The target is a phosphopantetheine binding protein from Myceligenerans, or possibly one domain of it: MKAEKDERVDPGTMSAAIGETMGEVLGVAALGADEDFFARGGDSLRALEMVSRLGSHPAVPLARSSEAQSRLVESVFVDGTPAGLATVLTEFENH

The starting binder is a nanobody: QVQLVESGGGLVQAGASLRLSCAASGSISGLRILIVGWYRQAPGKQRELVAAIVPSLNKINYADSVKGRFTISRDRAKNMVYLQMNSLKPEDTAVYYCNFVWTILGELGESWGQGTQVTVSS

The predicted pose of the binder on its target:
């Protein structure tokens, strides 16, 4: 039985949701926490699509603001792993 | 809107160098440029990232296949982006595209040039 925690701010839950979204955009299985989006065939168009989907993903509420969206786009070109992006979002929230 | 025009492509021998330029023009005021990059597409292949600058993070990323041979640079004052390509190989043959990813009033967008052909003969 799952704990009744707000999964939308949990880094592990966010990483899993990001990896799933990356896989959907790339047409492959969900990416593991350390798998890089561009190494798996990503490009800027697919990165923009992935980030857009995260903005409406219930498990990734931290991705909704335009500022978070911009930071995610920038970050995927530097460290485009699900774990990396989840970390970016938690650090972005803390200002 | 941001308009991008690439130049500097051509036909060269393996081992040669080329420098590609990308001139950015148009309504740039009010935009924040998030990513400046070069992509390439060889016949029958998917477009692939070659190099990108992420200005806000002061980071540059290169595809493994070009590391040590290609250098991306930017002249913000002139709105120019460059790709210095050294030690060219036949497998570098492609159309090279300049790409900007930008935001305005919270909306994300991207602009592409029409590309410049690079052909490397053996």
């Amino acid at each position: 039985m799952k704990a009744e925690k707000d999964e939308r701010v949990d880094p592990g839950t966010m990483s899993a949701a990001i990896g799933e979204t990356m896989g959907e955009v790339l047409g492959v299985a969900a990416l593991g926490a350390d798998e890089d989006f561009f190494a798996r065939g990503g490009d800027s168009l697919r990165a923009l699509e992935m980030v857009s989907r995260l903005g409406s993903h219930p498990a990734v509420p931290l991705a909704r603001s335009s500022e978070a969206q911009s930071r995610l786009v920038e970050s995927v070109f530097v460290d485009g792993t699900p774990a990396g992006l989840a970390t970016v979002l938690t650090e972005f929230e803390n200002h | 809107q941001v308009q991008l025009v690439e130049s500097g492509g051509g036909l060269v021998q393996a081992g040669a160098s080329l420098r590609l330029s990308c001139a950015a023009s148009g309504s740039i005021s009010g935009l924040r440029i998030l990513i400046v990059g070069w992509y390439r597409q060889a016949p029958g292949k998917q477009r692939e990232l070659v190099a990108a600058i992420v200005p806000s993070l002061n980071k540059i990323n290169y595809a493994d296949s070009v590391k040590g041979r290609f250098t991306i640079s930017r002249d913000r004052a002139k709105n120019m982006v460059y790709l210095q390509m050294n030690s060219l190989k036949p497998e570098d043959t492609a159309v090279y595209y300049c790409n900007f990813v930008w935001t305005i009033l919270g909306e994300l967008g991207e602009s592409w040039g029409q590309g410049t052909q690079v052909t490397v003969s053996s």

The site is mostly helical. The target offers nonpolar side chains (F38, L45, L48, V73, F77, V78) alongside polar S44 and S70 and acidic E74. The binder meets them with all three CDR loops and with framework residues Y39 and L49. Numbering runs sequentially along each chain and follows no antibody scheme. Every structure and outcome here is a prediction; nothing is measured.

What happens with L34→R in CDR1, where leucine rests against target S70, V73 and E74?

Result: The modelled interface deteriorates. R34 forms a salt bridge with target E74, but binder R32 loses its own, and the packing on target S70 and V73 goes. The mutant seems to give up packing merely to exchange one salt bridge for another.

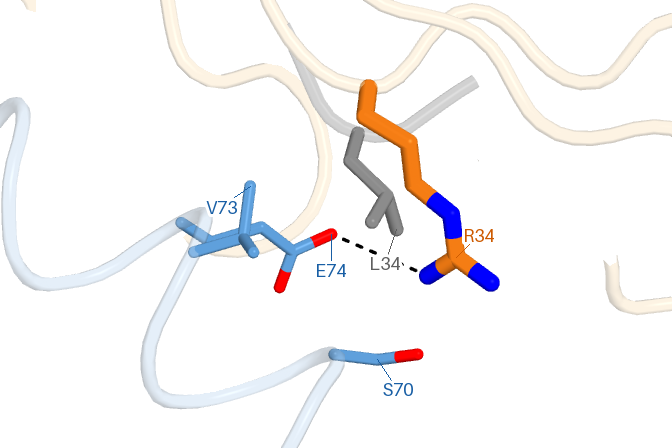
L34→R beside target S70, V73 and E74, with the old side chain gray, the new one orange and target residues blue. Throughout, dashed lines are the polar contacts of just the one model drawn; some don't hold up in repeat predictions, and the text doesn't count them.

And if L34→R comes with V54→N, replacing a CDR2 valine that touches target E74 and V78?

Result: The calculation strongly disfavors this mutant relative to the start and cannot place it reliably. Since L34→R alone costs less, polar asparagine probably adds harm where valine covers a nonpolar surface.

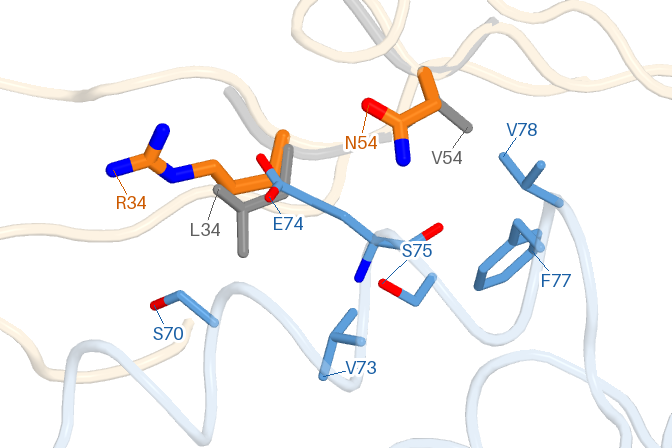
L34→R and V54→N, laid onto the earlier pose, near target V73, E74 and V78.

What about A52→V and S56→V in CDR2? The alanine grazes target F77, and the serine hydrogen-bonds to target E74.

Result: The pair is expected to reduce affinity. The valines pack against target F77 and E74 respectively, and binder R32 gains a hydrogen bond to target S70. Taking a hydroxyl partner away from E74 may outweigh these gains.

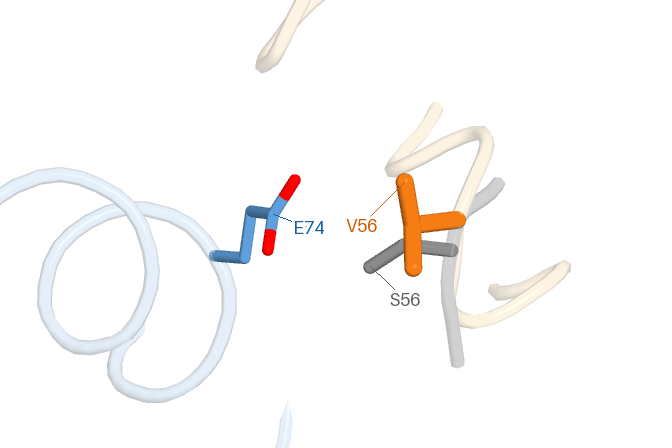
S56→V beside target E74.

How does CDR3 respond to V101→T and L108→G? V101 lies just within reach of target S44, L48 and V73, while L108 sits against target L48, Q69 and V73.

Result: The modelled interface deteriorates sharply. T101 contacts target L48, but G108 holds nothing steadily. A likely cause is that glycine leaves the leucine's hydrophobic patch uncovered.

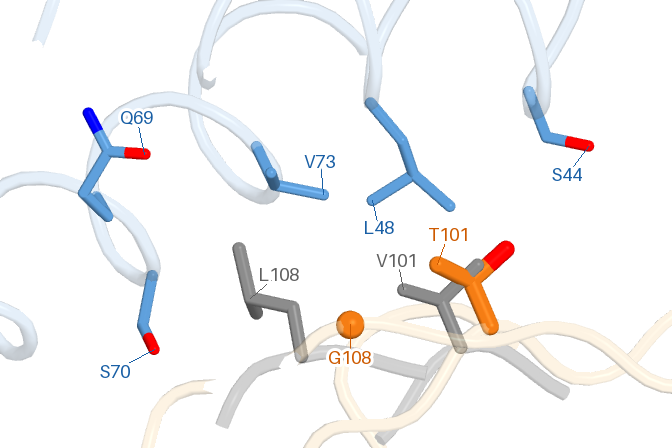
V101→T and L108→G near target L48, Q69 and V73.

Suppose that same leucine changes by L108→Y, along with L105→Q at a CDR3 position with no lasting target contact. What follows?

Result: The modelled interface improves, and this mutant becomes the best design so far. Y108 packs against target L48, S70 and V73 and hydrogen-bonds to the S70 backbone. Binder E110 gains a bond to the target L45 backbone, while binder L34 leaves target S70. Q105 stays free, so the broad aromatic ring is the likelier contributor, though neither substitution is tested alone.

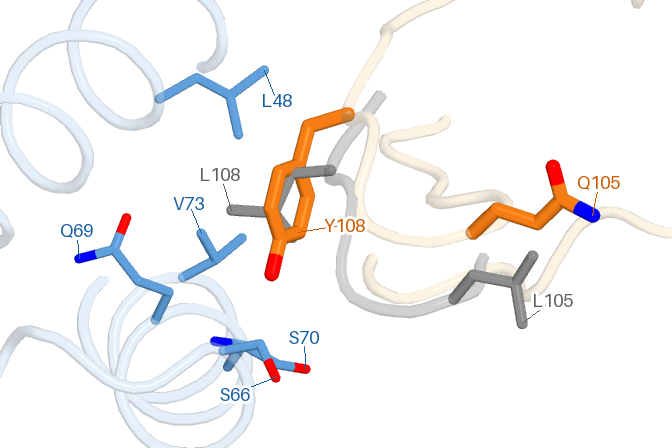
L108→Y and L105→Q, with target L48, S70 and V73.

What if that tyrosine gives way through Y108→R, together with R32→K? In CDR1, R32 currently hydrogen-bonds to target S70 and pairs with the charge of E74.

Result: A large loss of affinity is predicted. K32 has no stable partner, and R108 touches target L48 and bonds to Q69 but misses S70 and V73. Binder N99 and E110 lose hydrogen bonds to target S44 and L45 respectively. Positive charge alone apparently cannot preserve the contacts of R32.

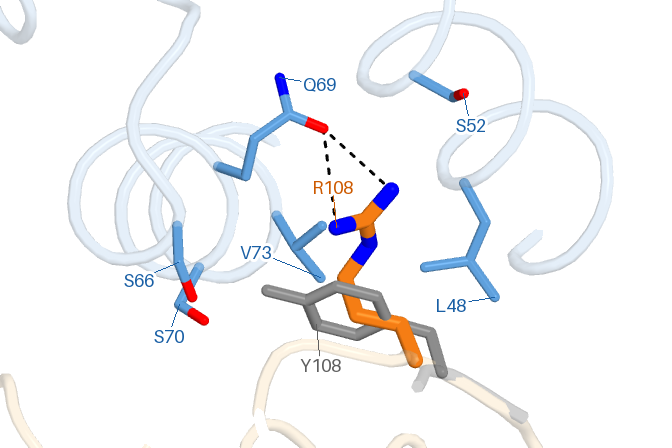
Y108→R among target L48, Q69, S70 and V73.

What does I35→V do, trimming a CDR1 side chain that leans on target F77?

Result: It is favored by the calculation and carried forward. V35 still meets target F77, binder A52 now packs there too, and Y108 adds contact with target Q69 and another hydrogen bond to S70. The smaller side chain plausibly lets neighboring loops settle closer.

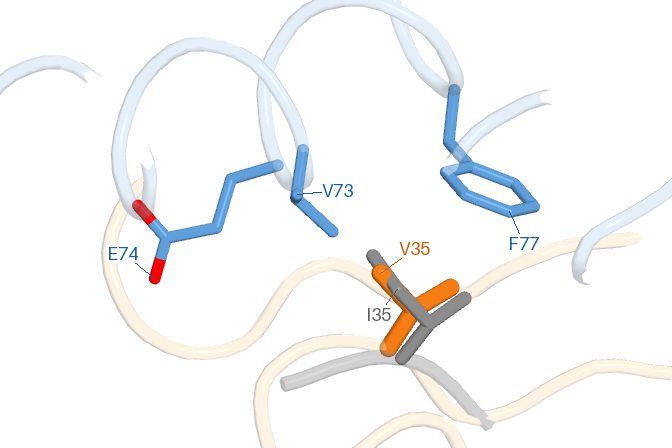
I35→V near target V73, E74 and F77.

Now consider V35→W, at that F77 contact, with Y108→M, replacing the ring that spans target L48, Q69, S70 and V73. Which way does this go?

Result: The modelled interface deteriorates greatly. W35 reaches target F38, S44 and F77, while M108 loses S70. Binder V54 and L57 let go of target V78 and R71 respectively. Tryptophan may wedge the surfaces apart, although the missing tyrosine could also matter.

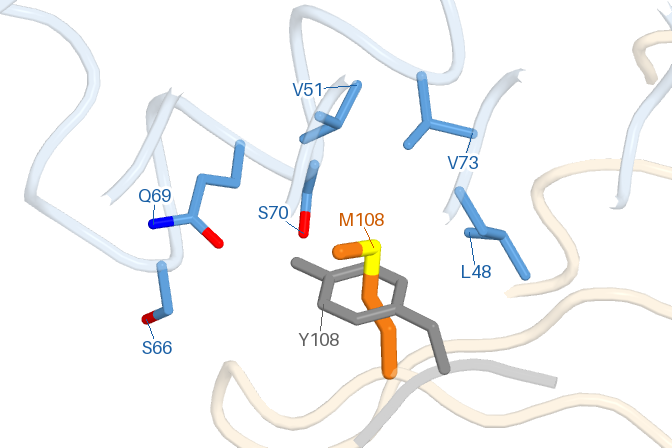
Y108→M among target L48, Q69, S70 and V73.

What comes of V101→G and G109→Y in CDR3, where the valine now packs against target L48 and the glycine only brushes it?

Result: This mutant is heavily disfavored by the calculation. Neither new residue keeps hold of the target, and binder L49 and A52 lose target F77. Removing valine may leave a gap, and relocating glycine may reshape the loop.

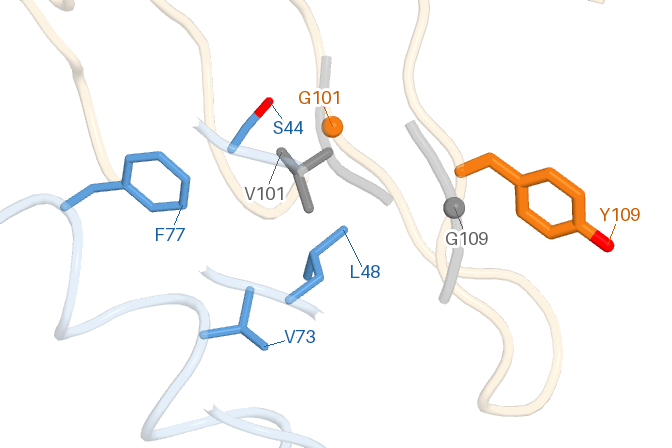
V101→G and G109→Y, with target S44, L48 and F77.

How do E107→I and E110→D fare in the same loop? E107 has no regular target partner, whereas E110 hydrogen-bonds to target S44 and the L45 backbone and touches L45.

Result: They are expected to enhance affinity, and both join the best design so far. D110 keeps those contacts and also packs against target S44, while I107 remains unengaged. Binder V101 gains target F77, though Y108 loses its bond to the target S70 side chain. The shorter acid may fit more snugly, but its effect cannot be separated from that of I107.

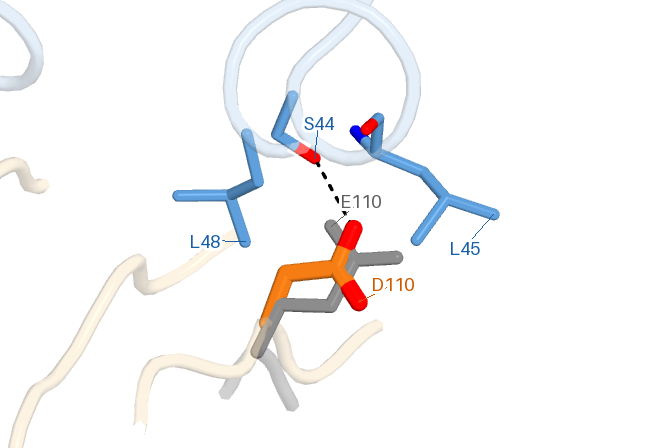
E110→D beside target S44, L45 and L48.

What of L34→K with G109→D? The leucine covers target V73 and E74, and the glycine skims target L48.

Result: The calculation disfavors the pair. D109 scarcely engages the target. K34 bonds to target S70 and forms a salt bridge with E74, but binder R32 loses those very interactions, and position 34 no longer covers target V73. As with arginine, a positive charge here seems to compete with R32.

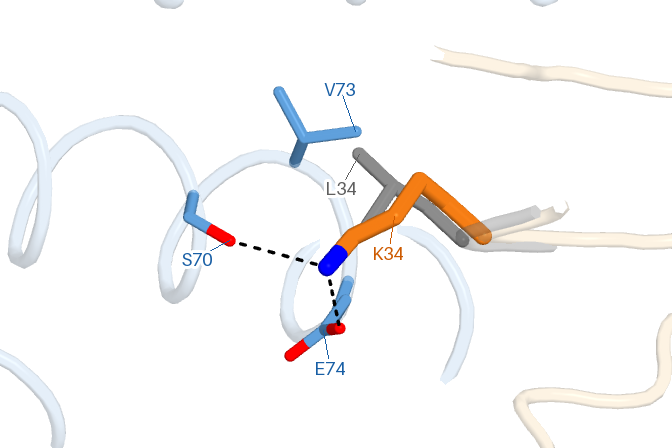
L34→K beside target S70, V73 and E74.

Where do V54→F and Y108→D lead, given that the valine contacts target E74 and V78, and the tyrosine target L48, Q69, S70 and V73?

Result: Predicted affinity falls steeply, and no dependable binding arrangement emerges. Crowding at position 54 or a charge against nonpolar surface could be responsible, but there are no trustworthy contacts to check.

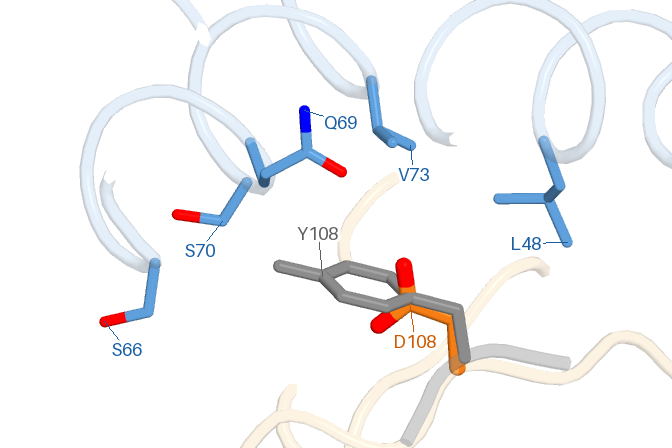
Y108→D, laid onto the earlier pose, near target L48, S70 and V73.

What does Y108→F alone do, removing the hydroxyl from a tyrosine that bonds to the target S70 backbone?

Result: The modelled interface is about as good as before, and tyrosine stays. F108 lacks the hydrogen bond but retains the packing, and binder D110 picks up target L48. The ring thus appears to matter more than the hydroxyl.

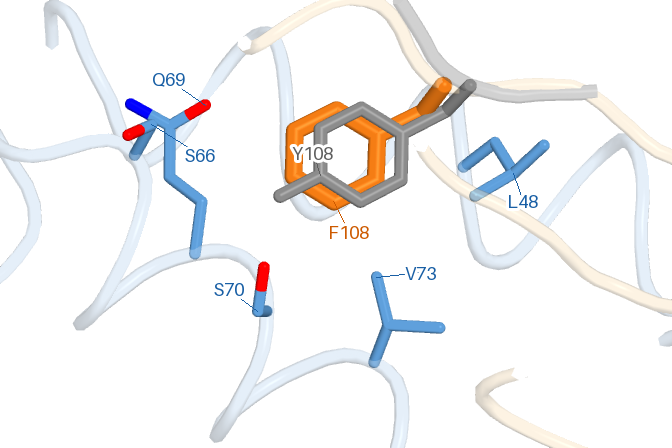
Y108→F among target L48, Q69, S70 and V73.

And if Y108→F is joined by L57→Y, at a CDR2 leucine lying against target R71 and E74?

Result: Expected affinity hardly moves, and neither is kept. F108 packs as before, while Y57 adds target S75 and V78, hydrogen-bonding to S75. Binder K59 and A52 lose target V78 and F77 respectively, perhaps cancelling the gain.

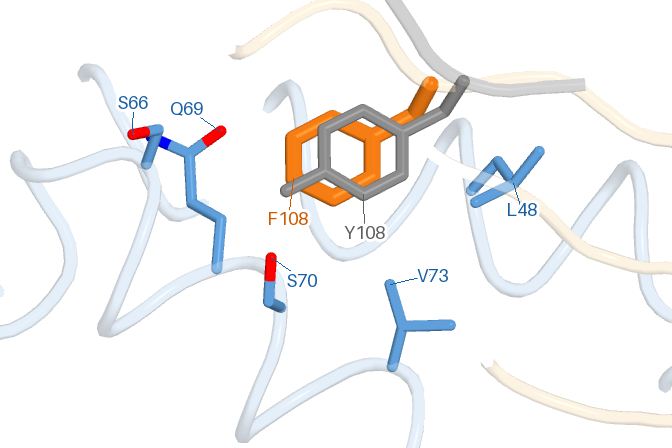
Y108→F in this double mutant, with target L48, S70 and V73.

What happens when V54→F, at the contact with target E74 and V78, is paired with G109→K, on the fringe of target L48?

Result: The modelled interface deteriorates severely, and the binder shifts. F54 moves to target F77, K109 only grazes target L45, and binder R32 loses target S70 and E74. Both mutants carrying F54 fare badly, suggesting the ring is too bulky, though neither isolates it.

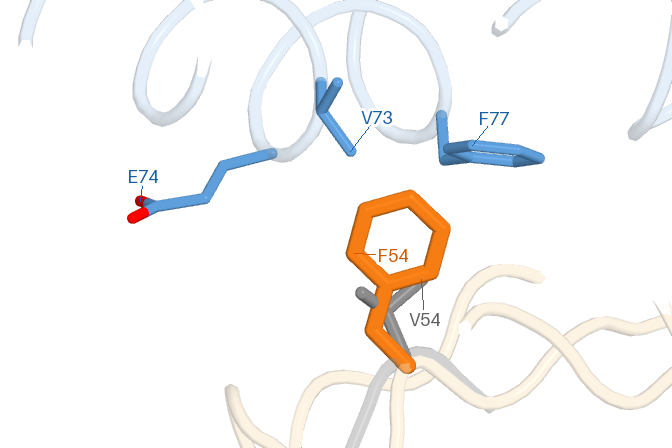
V54→F, with the old binder laid onto the new pose, near target V73, E74 and F77.

How about S56→G and L57→F, replacing the serine bonded to target E74 and the leucine against target R71 and E74?

Result: The calculation is essentially indifferent, so the best design so far stands. The G56 backbone bonds to target R71, and F57 extends to target S75, V78 and V88. These additions may simply offset the lost serine bond.

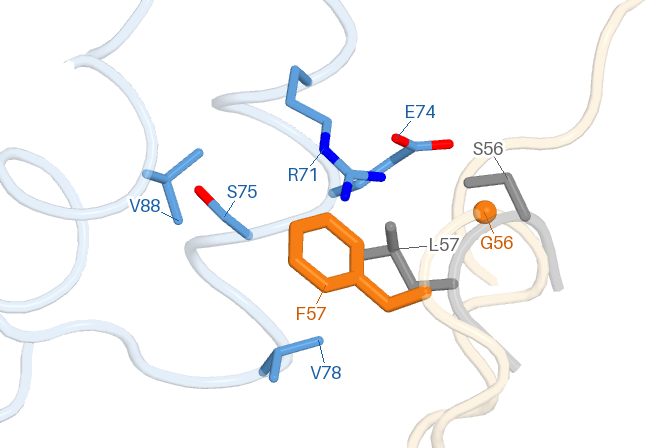
S56→G and L57→F near target R71, E74, S75, V78 and V88.

The best design overall carries I35→V, L105→Q, E107→I, L108→Y and E110→D. Its interface is confidently predicted, and the calculation favors it far above the start.

Its sequence is: QVQLVESGGGLVQAGASLRLSCAASGSISGLRILVVGWYRQAPGKQRELVAAIVPSLNKINYADSVKGRFTISRDRAKNMVYLQMNSLKPEDTAVYYCNFVWTIQGIYGDSWGQGTQVTVSS

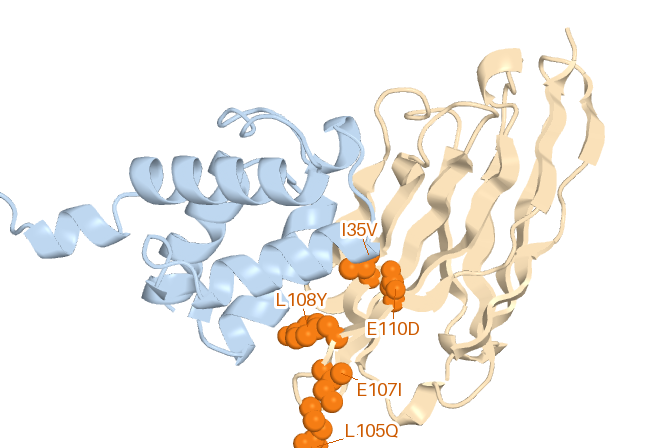
The final complex, with the target pale blue, the binder pale orange and side chains that differ from the start as orange spheres.

What, then, does this target want? The predictions favor an aromatic ring at binder position 108, over target L48, S70 and V73. They favor modest nonpolar side chains at binder 34, 35, 52, 54 and 101, around target V73, F77 and V78, supported by framework L49. Among polar contacts, the favored design sets binder R32 and S56 against target E74, and binder Y39, N99 and the short acid D110 against target S44. Binder position 57 accepts aromatic rings without a clear gain.

The predictions argue against positive charge at binder 34. They also disfavor bulk at 35 or 54, asparagine at 54, glycine at 101 and loss of the ring at 108, though that evidence comes from paired substitutions. Throughout, a new contact offers little predicted benefit when it displaces one the binder already makes.